The target is a cysteine-rich repeat-containing protein from Pseudomonas pohangensis, or possibly one domain of it. Its binding site is mostly helical, with a few loop residues, and presents tyrosines and serines among basic and acidic side chains. The binder is a nanobody, numbered sequentially along its chain.

Target sequence: MKKFFCALLITALLPSVSQAGNPALCYSIKNQDQKNQCLAVTQNQKALCYSIKDSDMKNACLAQVGGEQSRCYSIKDREQKERCLAEY

Starting binder: QVQLQESGGGLVQAGGSLRLSCTVSGRTYRSIDMGWFRQAAGKGREFVAAMDEIDGGTYHTDSVKGRFTISKDSAKNTMYLQMNSLKPEDTAVYYCAHEERIYSGGEDELKENWGQGTQVTVSS

In silico complex, binder last:
């Protein structure tokens, strides 16, 4: 199982040009907070996380896009917090 | 309780500059964000700029990048928004916001605090 080789290559060579996601898919999302989260992740733009109005979603977005695990501890809903922490 | 007082708003011609101030008073615990939001008449509130106290970085919405700069003077407990090259579309009520983490009852709690707002009007 050579997952470490592929993972190290990906993480060591951060894709400086773009995230793996396609932001065009985000525009079909009707919920504005979910759309902004999708756009922030796919475009690697932490600033878009600050446009999210729900504070739990905002902090989850900032944790994911900014790599700030400590943001997960600001999430009030326990299940969302646990999902946030599981990504680290 | 944290109190936020904005100042520095006013009327300015397009191309001009203003500096907004937000003075923080009262007891704070663990600050995680401070920032600026704005609300134009008849529209929803939108993000302008933030200072992320966790990573020490500053972040701006695309429409203000290169024109607005967020900064802080910790000795005065004051955050600033320097607004240069102002455009009529920057006209709005500007709100200072503060987000902090408070440990209570064995759980961390998020507390959001908002100022009352200061009007910025940019004439053509």

All structures and outcomes are computational predictions, not measurements, with each mutation's effect inferred from a model of the interface.

In the starting complex, binder residues D33, D52, D55 and E99 pair with a basic group of target residues: K46, K58 and R71. Binder F47, A50 and Y59 surround target Y50, and binder R101 hydrogen-bonds to the backbone of target S70. Each round mutates the baseline, meaning the best design so far.

## Round 1: I32L/D108Y

The I32L/D108Y variant is predicted to bind more strongly than the starting design. In CDR1, I32 only grazes target N59, R71 and S74, whereas L32 forms a backbone hydrogen bond to R71. In CDR3, position 108 trades a negative charge for an aromatic ring but still just brushes target Y73. Binder E99 gains hydrogen bonds to target S55 and N59, and binder L110 settles against target S74, suggesting a better-seated interface. Both mutations enter the baseline.

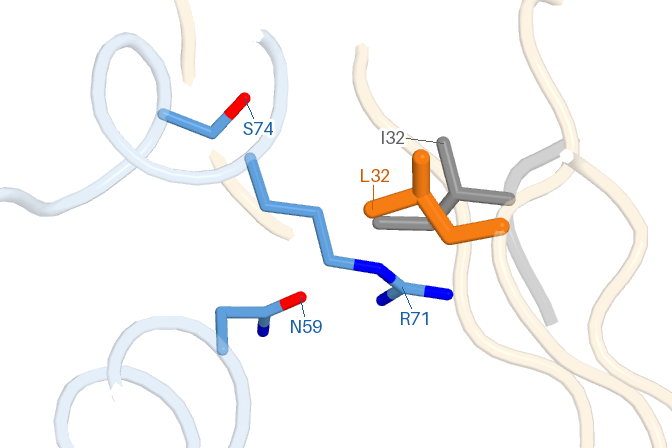
I32L near target N59, R71 and S74, with the old side chain in gray, the new one in orange and target residues in blue. Dashes in these pictures mark polar contacts in a single prediction; the text follows the consensus of the predictions, so the two can differ.

## Round 2: D52Y/Y59R

Per the model, D52Y/Y59R probably lowers affinity sharply. No reliable binding mode emerges. Both positions lie in CDR2, where D52 bridges target K46 and R71, and Y59 hydrogen-bonds to K46 while covering A47 and Y50. Removing an acid and adding an arginine beside these basic residues plausibly turns attraction into repulsion. The baseline stands.

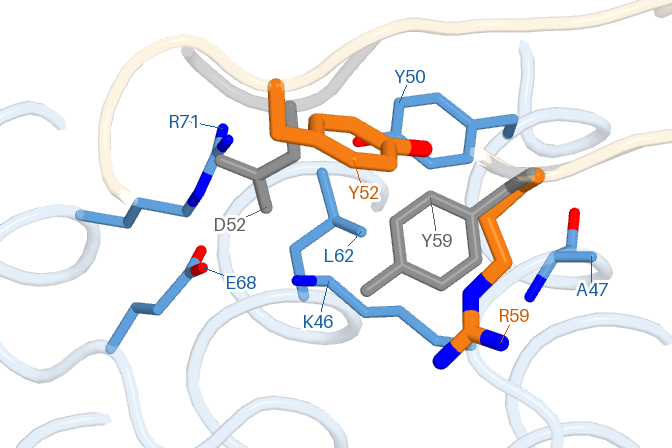
D52Y/Y59R laid onto the baseline pose, with target K46, A47, Y50, E68 and R71.

## Round 3: E99G/R101K

With E99G/R101K, predicted binding gets much worse. The model cannot place the binder with any certainty. In the baseline CDR3, E99 forms a salt bridge with target K58 and hydrogen bonds to S55 and N59, none of which a glycine side chain can supply. Lysine keeps the charge of R101 but may not reproduce its bond to the target S70 backbone. Neither mutation is kept.

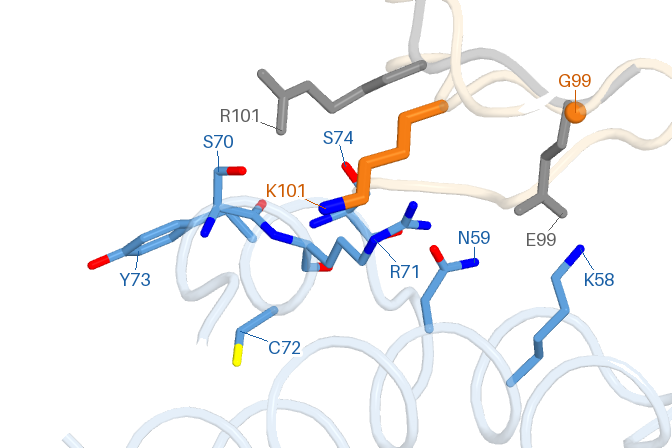
E99G/R101K superimposed on the baseline pose, near target K58, N59, S70, R71 and S74.

## Round 4: D33E

With D33E, the binder is expected to bind less tightly. The longer CDR1 acid reaches target K58 as well as R71, but gives up its hydrogen bond to Y50. Binder E99 also loses its bond to target S55, and binder L110 slips off target S74. The shorter aspartate appears to fit this spot better, despite the added salt bridge, and it is retained.

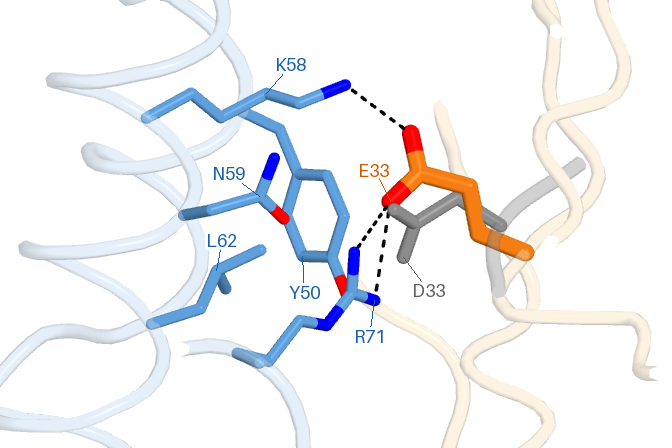
D33E among target Y50, K58 and R71.

## Round 5: R101Q/K111E

The R101Q/K111E variant is predicted to bind much more strongly. Q101 preserves the hydrogen bond to the target S70 backbone and adds one to S74. Binder L32 now rests against target R71, and binder Y108 against target S74, although the bonds from binder Y59 to target K46 and binder E99 to target S55 lapse.

Position 111, also in CDR3, makes no lasting contact before or after. Both mutations make the binder more negative, which may suit the basic site, but their contributions cannot be separated. The pair joins the baseline.

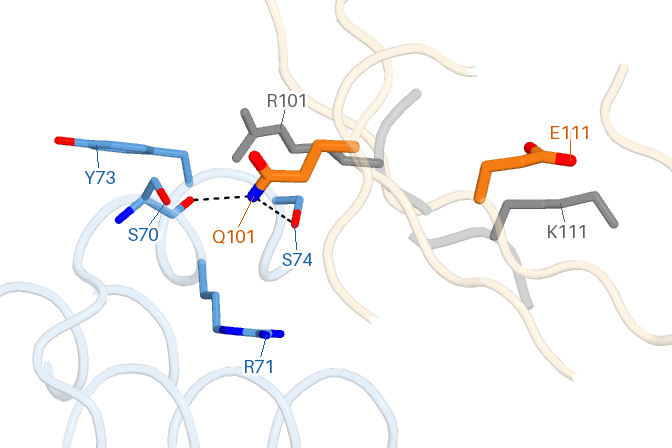
R101Q/K111E, shown with target S70, R71, Y73 and S74.

## Round 6: D33E/Y108P

Per the model, D33E/Y108P probably causes a large drop in affinity. E33 again exchanges the hydrogen bond to target Y50 for a salt bridge with K58. Proline at 108 still meets target Y73 but leaves S74, and may constrain CDR3. New salt bridges form elsewhere, yet hydrogen bonds from binder L32 to target R71 and binder E99 to target N59 disappear. Because D33E is unfavorable alone, the proline's share is uncertain. The variant is dropped.

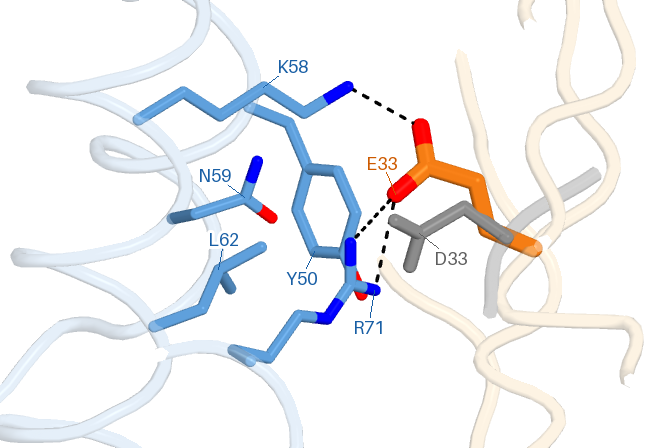
The D33E mutation of this pair, with target Y50, K58 and R71.

## Round 7: I54E/E112H

For I54E/E112H, modelled binding deteriorates markedly. I54 in CDR2 lies against target E68 and R71. Glutamate there gains a hydrogen bond to S70, but loses R71 and puts a negative charge beside E68. In CDR3, H112 hydrogen-bonds to target S55, which E112 only skims. These gains apparently fail to offset the losses, which include the bond from binder D33 to target Y50. The baseline is unchanged.

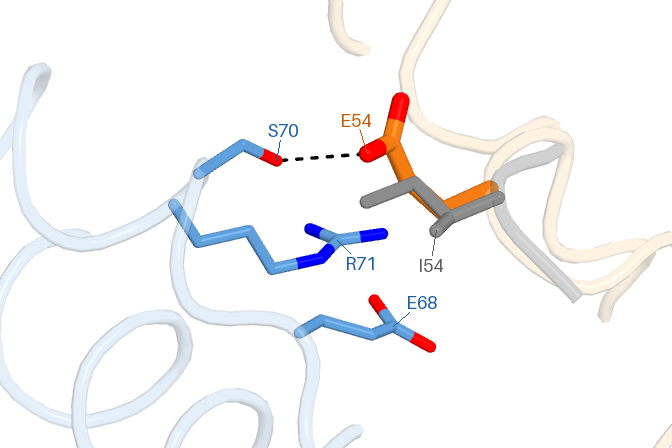
I54E beside target E68, S70 and R71.

## Round 8: L32Y/Y59F

With L32Y/Y59F, the binder is expected to bind far less tightly. The prediction yields no dependable complex. Tyrosine may be too bulky for the place L32 occupies against target R71. Phenylalanine keeps the ring that Y59 lays over target K46, A47 and Y50, but lacks the hydroxyl. Either mutation could be responsible, and both are discarded.

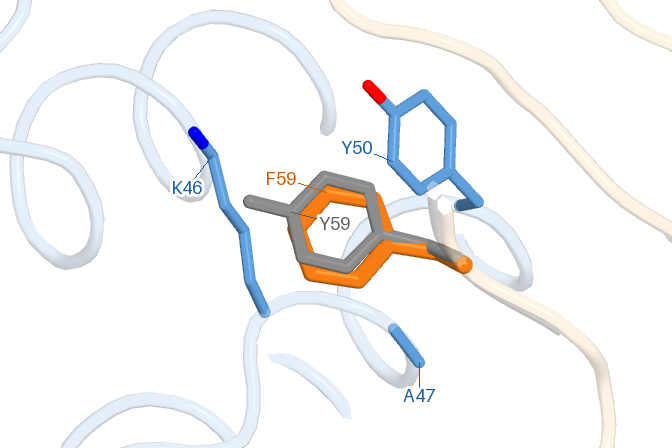
Y59F overlaid on the baseline pose, with target K46, A47 and Y50.

## Round 9: Y108D

The Y108D variant, which restores the starting residue, is predicted to bind much less strongly. Tyrosine lies against target Y73 and S74, while aspartate makes only glancing contact with Y73. Binder L32 also loses its packing against target R71, and polar contacts gained elsewhere do not compensate. This isolated change suggests that the patch prefers a broad, uncharged ring to a small acid. Y108 stays.

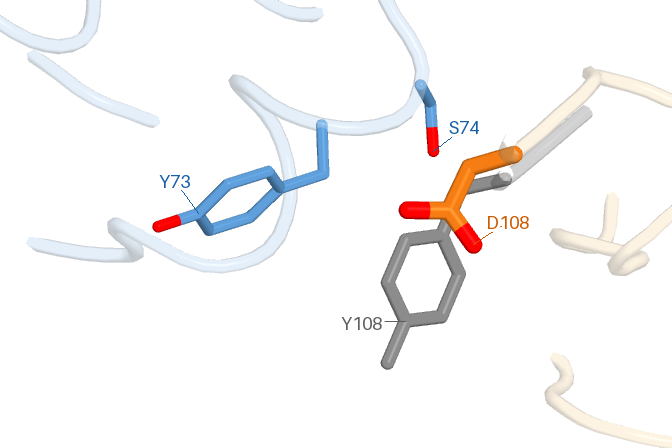
Y108D next to target Y73 and S74.

## Round 10: R30D/L110D

Per the model, R30D/L110D probably reduces affinity severely. The binder's position on the target becomes uncertain. R30 in CDR1 has only fleeting contact with target S70, while L110 in CDR3 rests on S74. Aspartate at 110 may be costly to shield from water, though the charge reversal at 30 could also matter. Added negative charge is evidently not helpful everywhere, and the baseline stands.

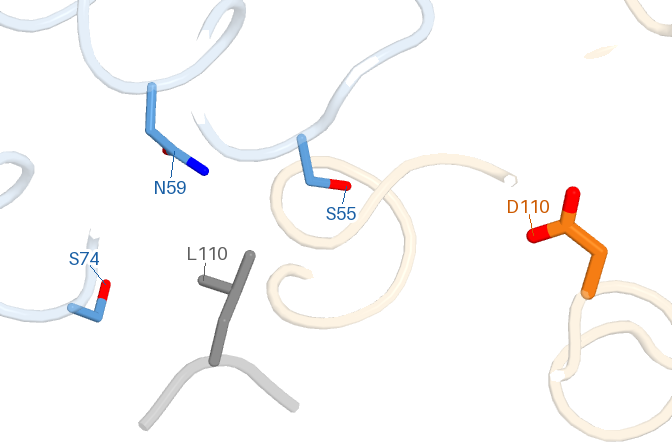
L110D placed on the baseline pose, with target S55, N59 and S74.

## Round 11: I102V

With I102V, predicted binding gets better. This CDR3 residue makes no persistent contact with the target as either isoleucine or valine, so the contacts do not explain the gain. Removing a methylene group might subtly alter the loop's shape. V102 is carried forward.

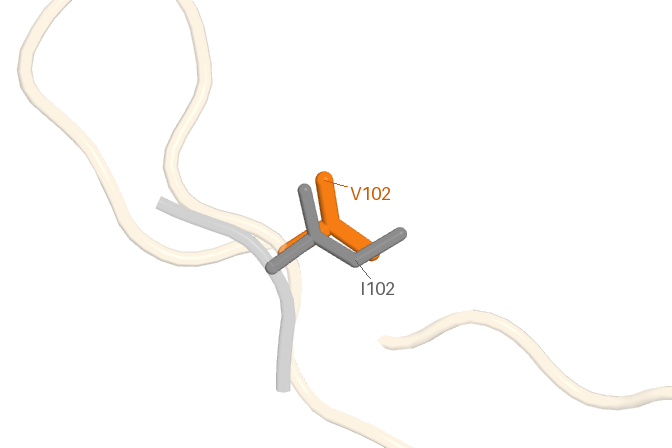
I102V, with no target residue close enough to be drawn.

## Round 12: D33Q/L110I

With D33Q/L110I, the binder is expected to bind much less tightly. Q33 reduces the salt bridge with target R71 to a neutral hydrogen bond and, like glutamate, loses the bond to Y50. I110 sits more closely against target S55, N59 and S74 than leucine does, but binder Y108 loses contact with S74. The result fits a preference for aspartate at 33, without isolating it. Neither mutation is adopted.

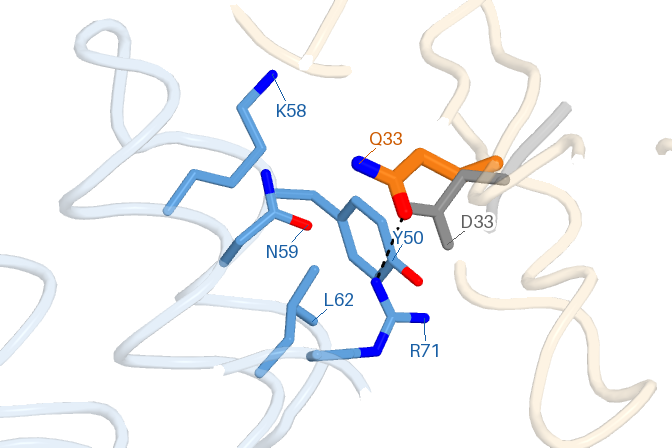
D33Q among target Y50, K58 and R71.

## Round 13: R30K/Y108A

The R30K/Y108A variant is predicted to bind less strongly. K30 retains a light touch on target S70 but not on Y73. A108 still contacts target Y73 and S74, though a methyl group offers much less surface than a ring. That smaller surface is a plausible cause, but the lysine may contribute. The baseline keeps R30 and Y108.

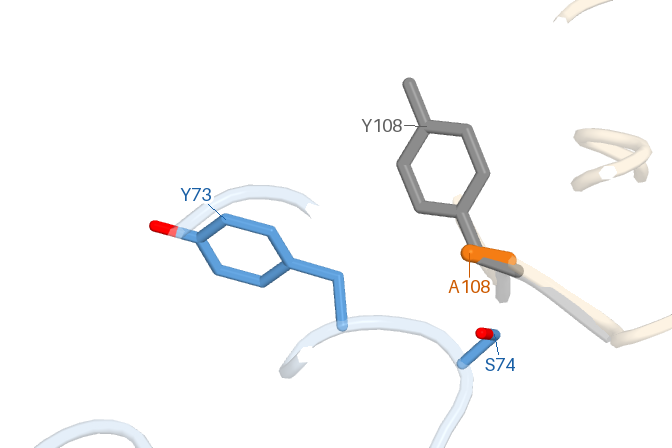
Y108A beside target Y73 and S74.

## Round 14: I54F/Y59E

Per the model, I54F/Y59E probably lowers affinity greatly. No convincing bound arrangement is found. Phenylalanine may crowd target E68 and R71, where I54 fits. Glutamate at 59 could in principle pair with target K46, but removes the ring that covers A47 and Y50. Both mutations are set aside.

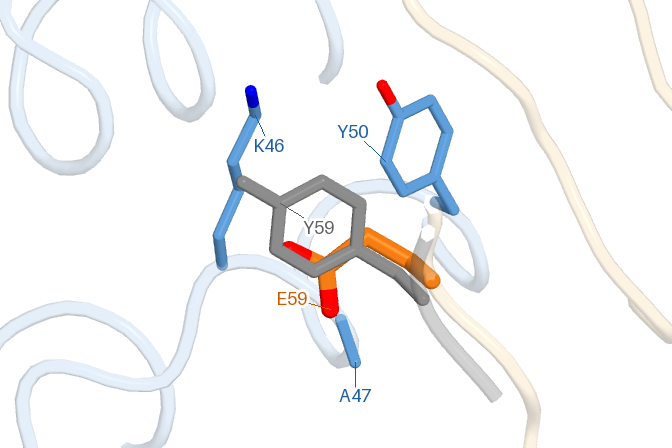
Y59E mapped onto the baseline pose, near target K46, A47 and Y50.

## Round 15: E99A

For E99A, computed binding gets far worse. Alanine makes no stable target contact, forfeiting the salt bridge with K58 and the hydrogen bonds to S55 and N59. Binder E112 takes up target K58, but binder D33 loses its bond to target Y50, and packing by binder L32 and Q101 loosens. Consistent with round 3, E99 appears to anchor the surrounding interface, and it remains in the baseline.

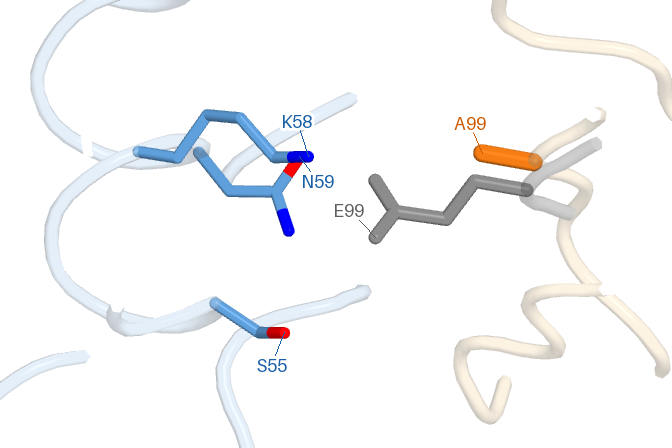
E99A with target S55, K58 and N59.

## Round 16: L32F/Y59I

With L32F/Y59I, the binder is expected to bind far less tightly. The model does not settle on a trustworthy complex. As in round 8, a ring at 32 may be too large beside target R71. Isoleucine at 59 offers neither the hydroxyl that bonds to target K46 nor a flat face for A47 and Y50. The variant is not kept.

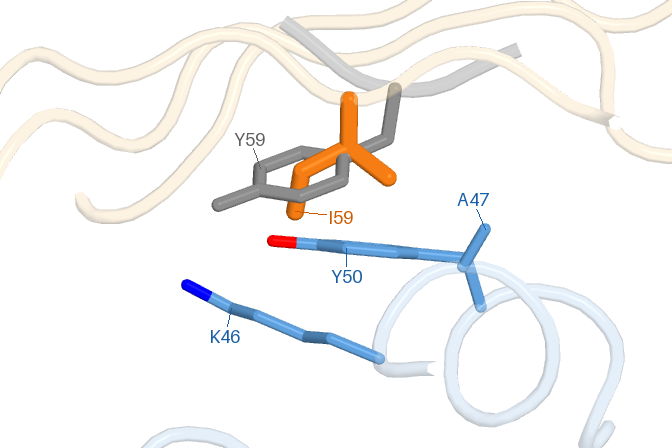
Y59I superimposed on the baseline pose, with target K46, A47 and Y50.

## Final design and preferences of the target

The best design is the round 11 baseline, carrying I32L/R101Q/I102V/D108Y/K111E. Its interface is modelled with confidence, and it is predicted to bind much more strongly than the starting nanobody.

Final binder: QVQLQESGGGLVQAGGSLRLSCTVSGRTYRSLDMGWFRQAAGKGREFVAAMDEIDGGTYHTDSVKGRFTISKDSAKNTMYLQMNSLKPEDTAVYYCAHEEQVYSGGEYELEENWGQGTQVTVSS

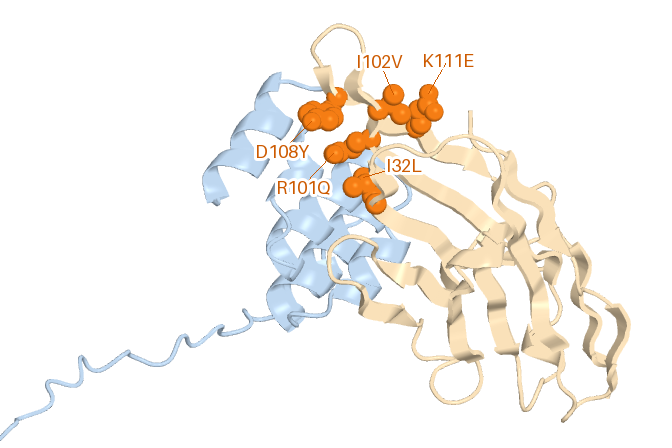
The final complex, with the target in pale blue, the binder in pale orange and side chains that differ from the start as orange spheres.

The predictions favor precisely placed acids facing the target's basic residues. Binder D33 spans target Y50 and R71, binder E99 engages target K58, S55 and N59, and binder D52 and D55 pair with target K46. Single mutations support aspartate at 33 and glutamate at 99.

Around these charges, the predictions favor uncharged side chains that fit closely: binder Y108 against target Y73 and S74, binder Q101 bonding to target S70 and S74, binder L32 and I54 beside target R71, and binder Y59 over target K46, A47 and Y50. Of these, only Y108 is tested alone. Binder V102 and E111 accompany predicted gains without steady target contact.

The clearest changes to avoid in the binder are lengthening D33, truncating E99 and putting aspartate at 108. Paired mutations also argue against rings at 32, acids at 54 or 110, and any of the tested replacements for D52 or Y59. A new salt bridge or hydrogen bond is not enough for a predicted gain when it comes at the expense of these existing contacts.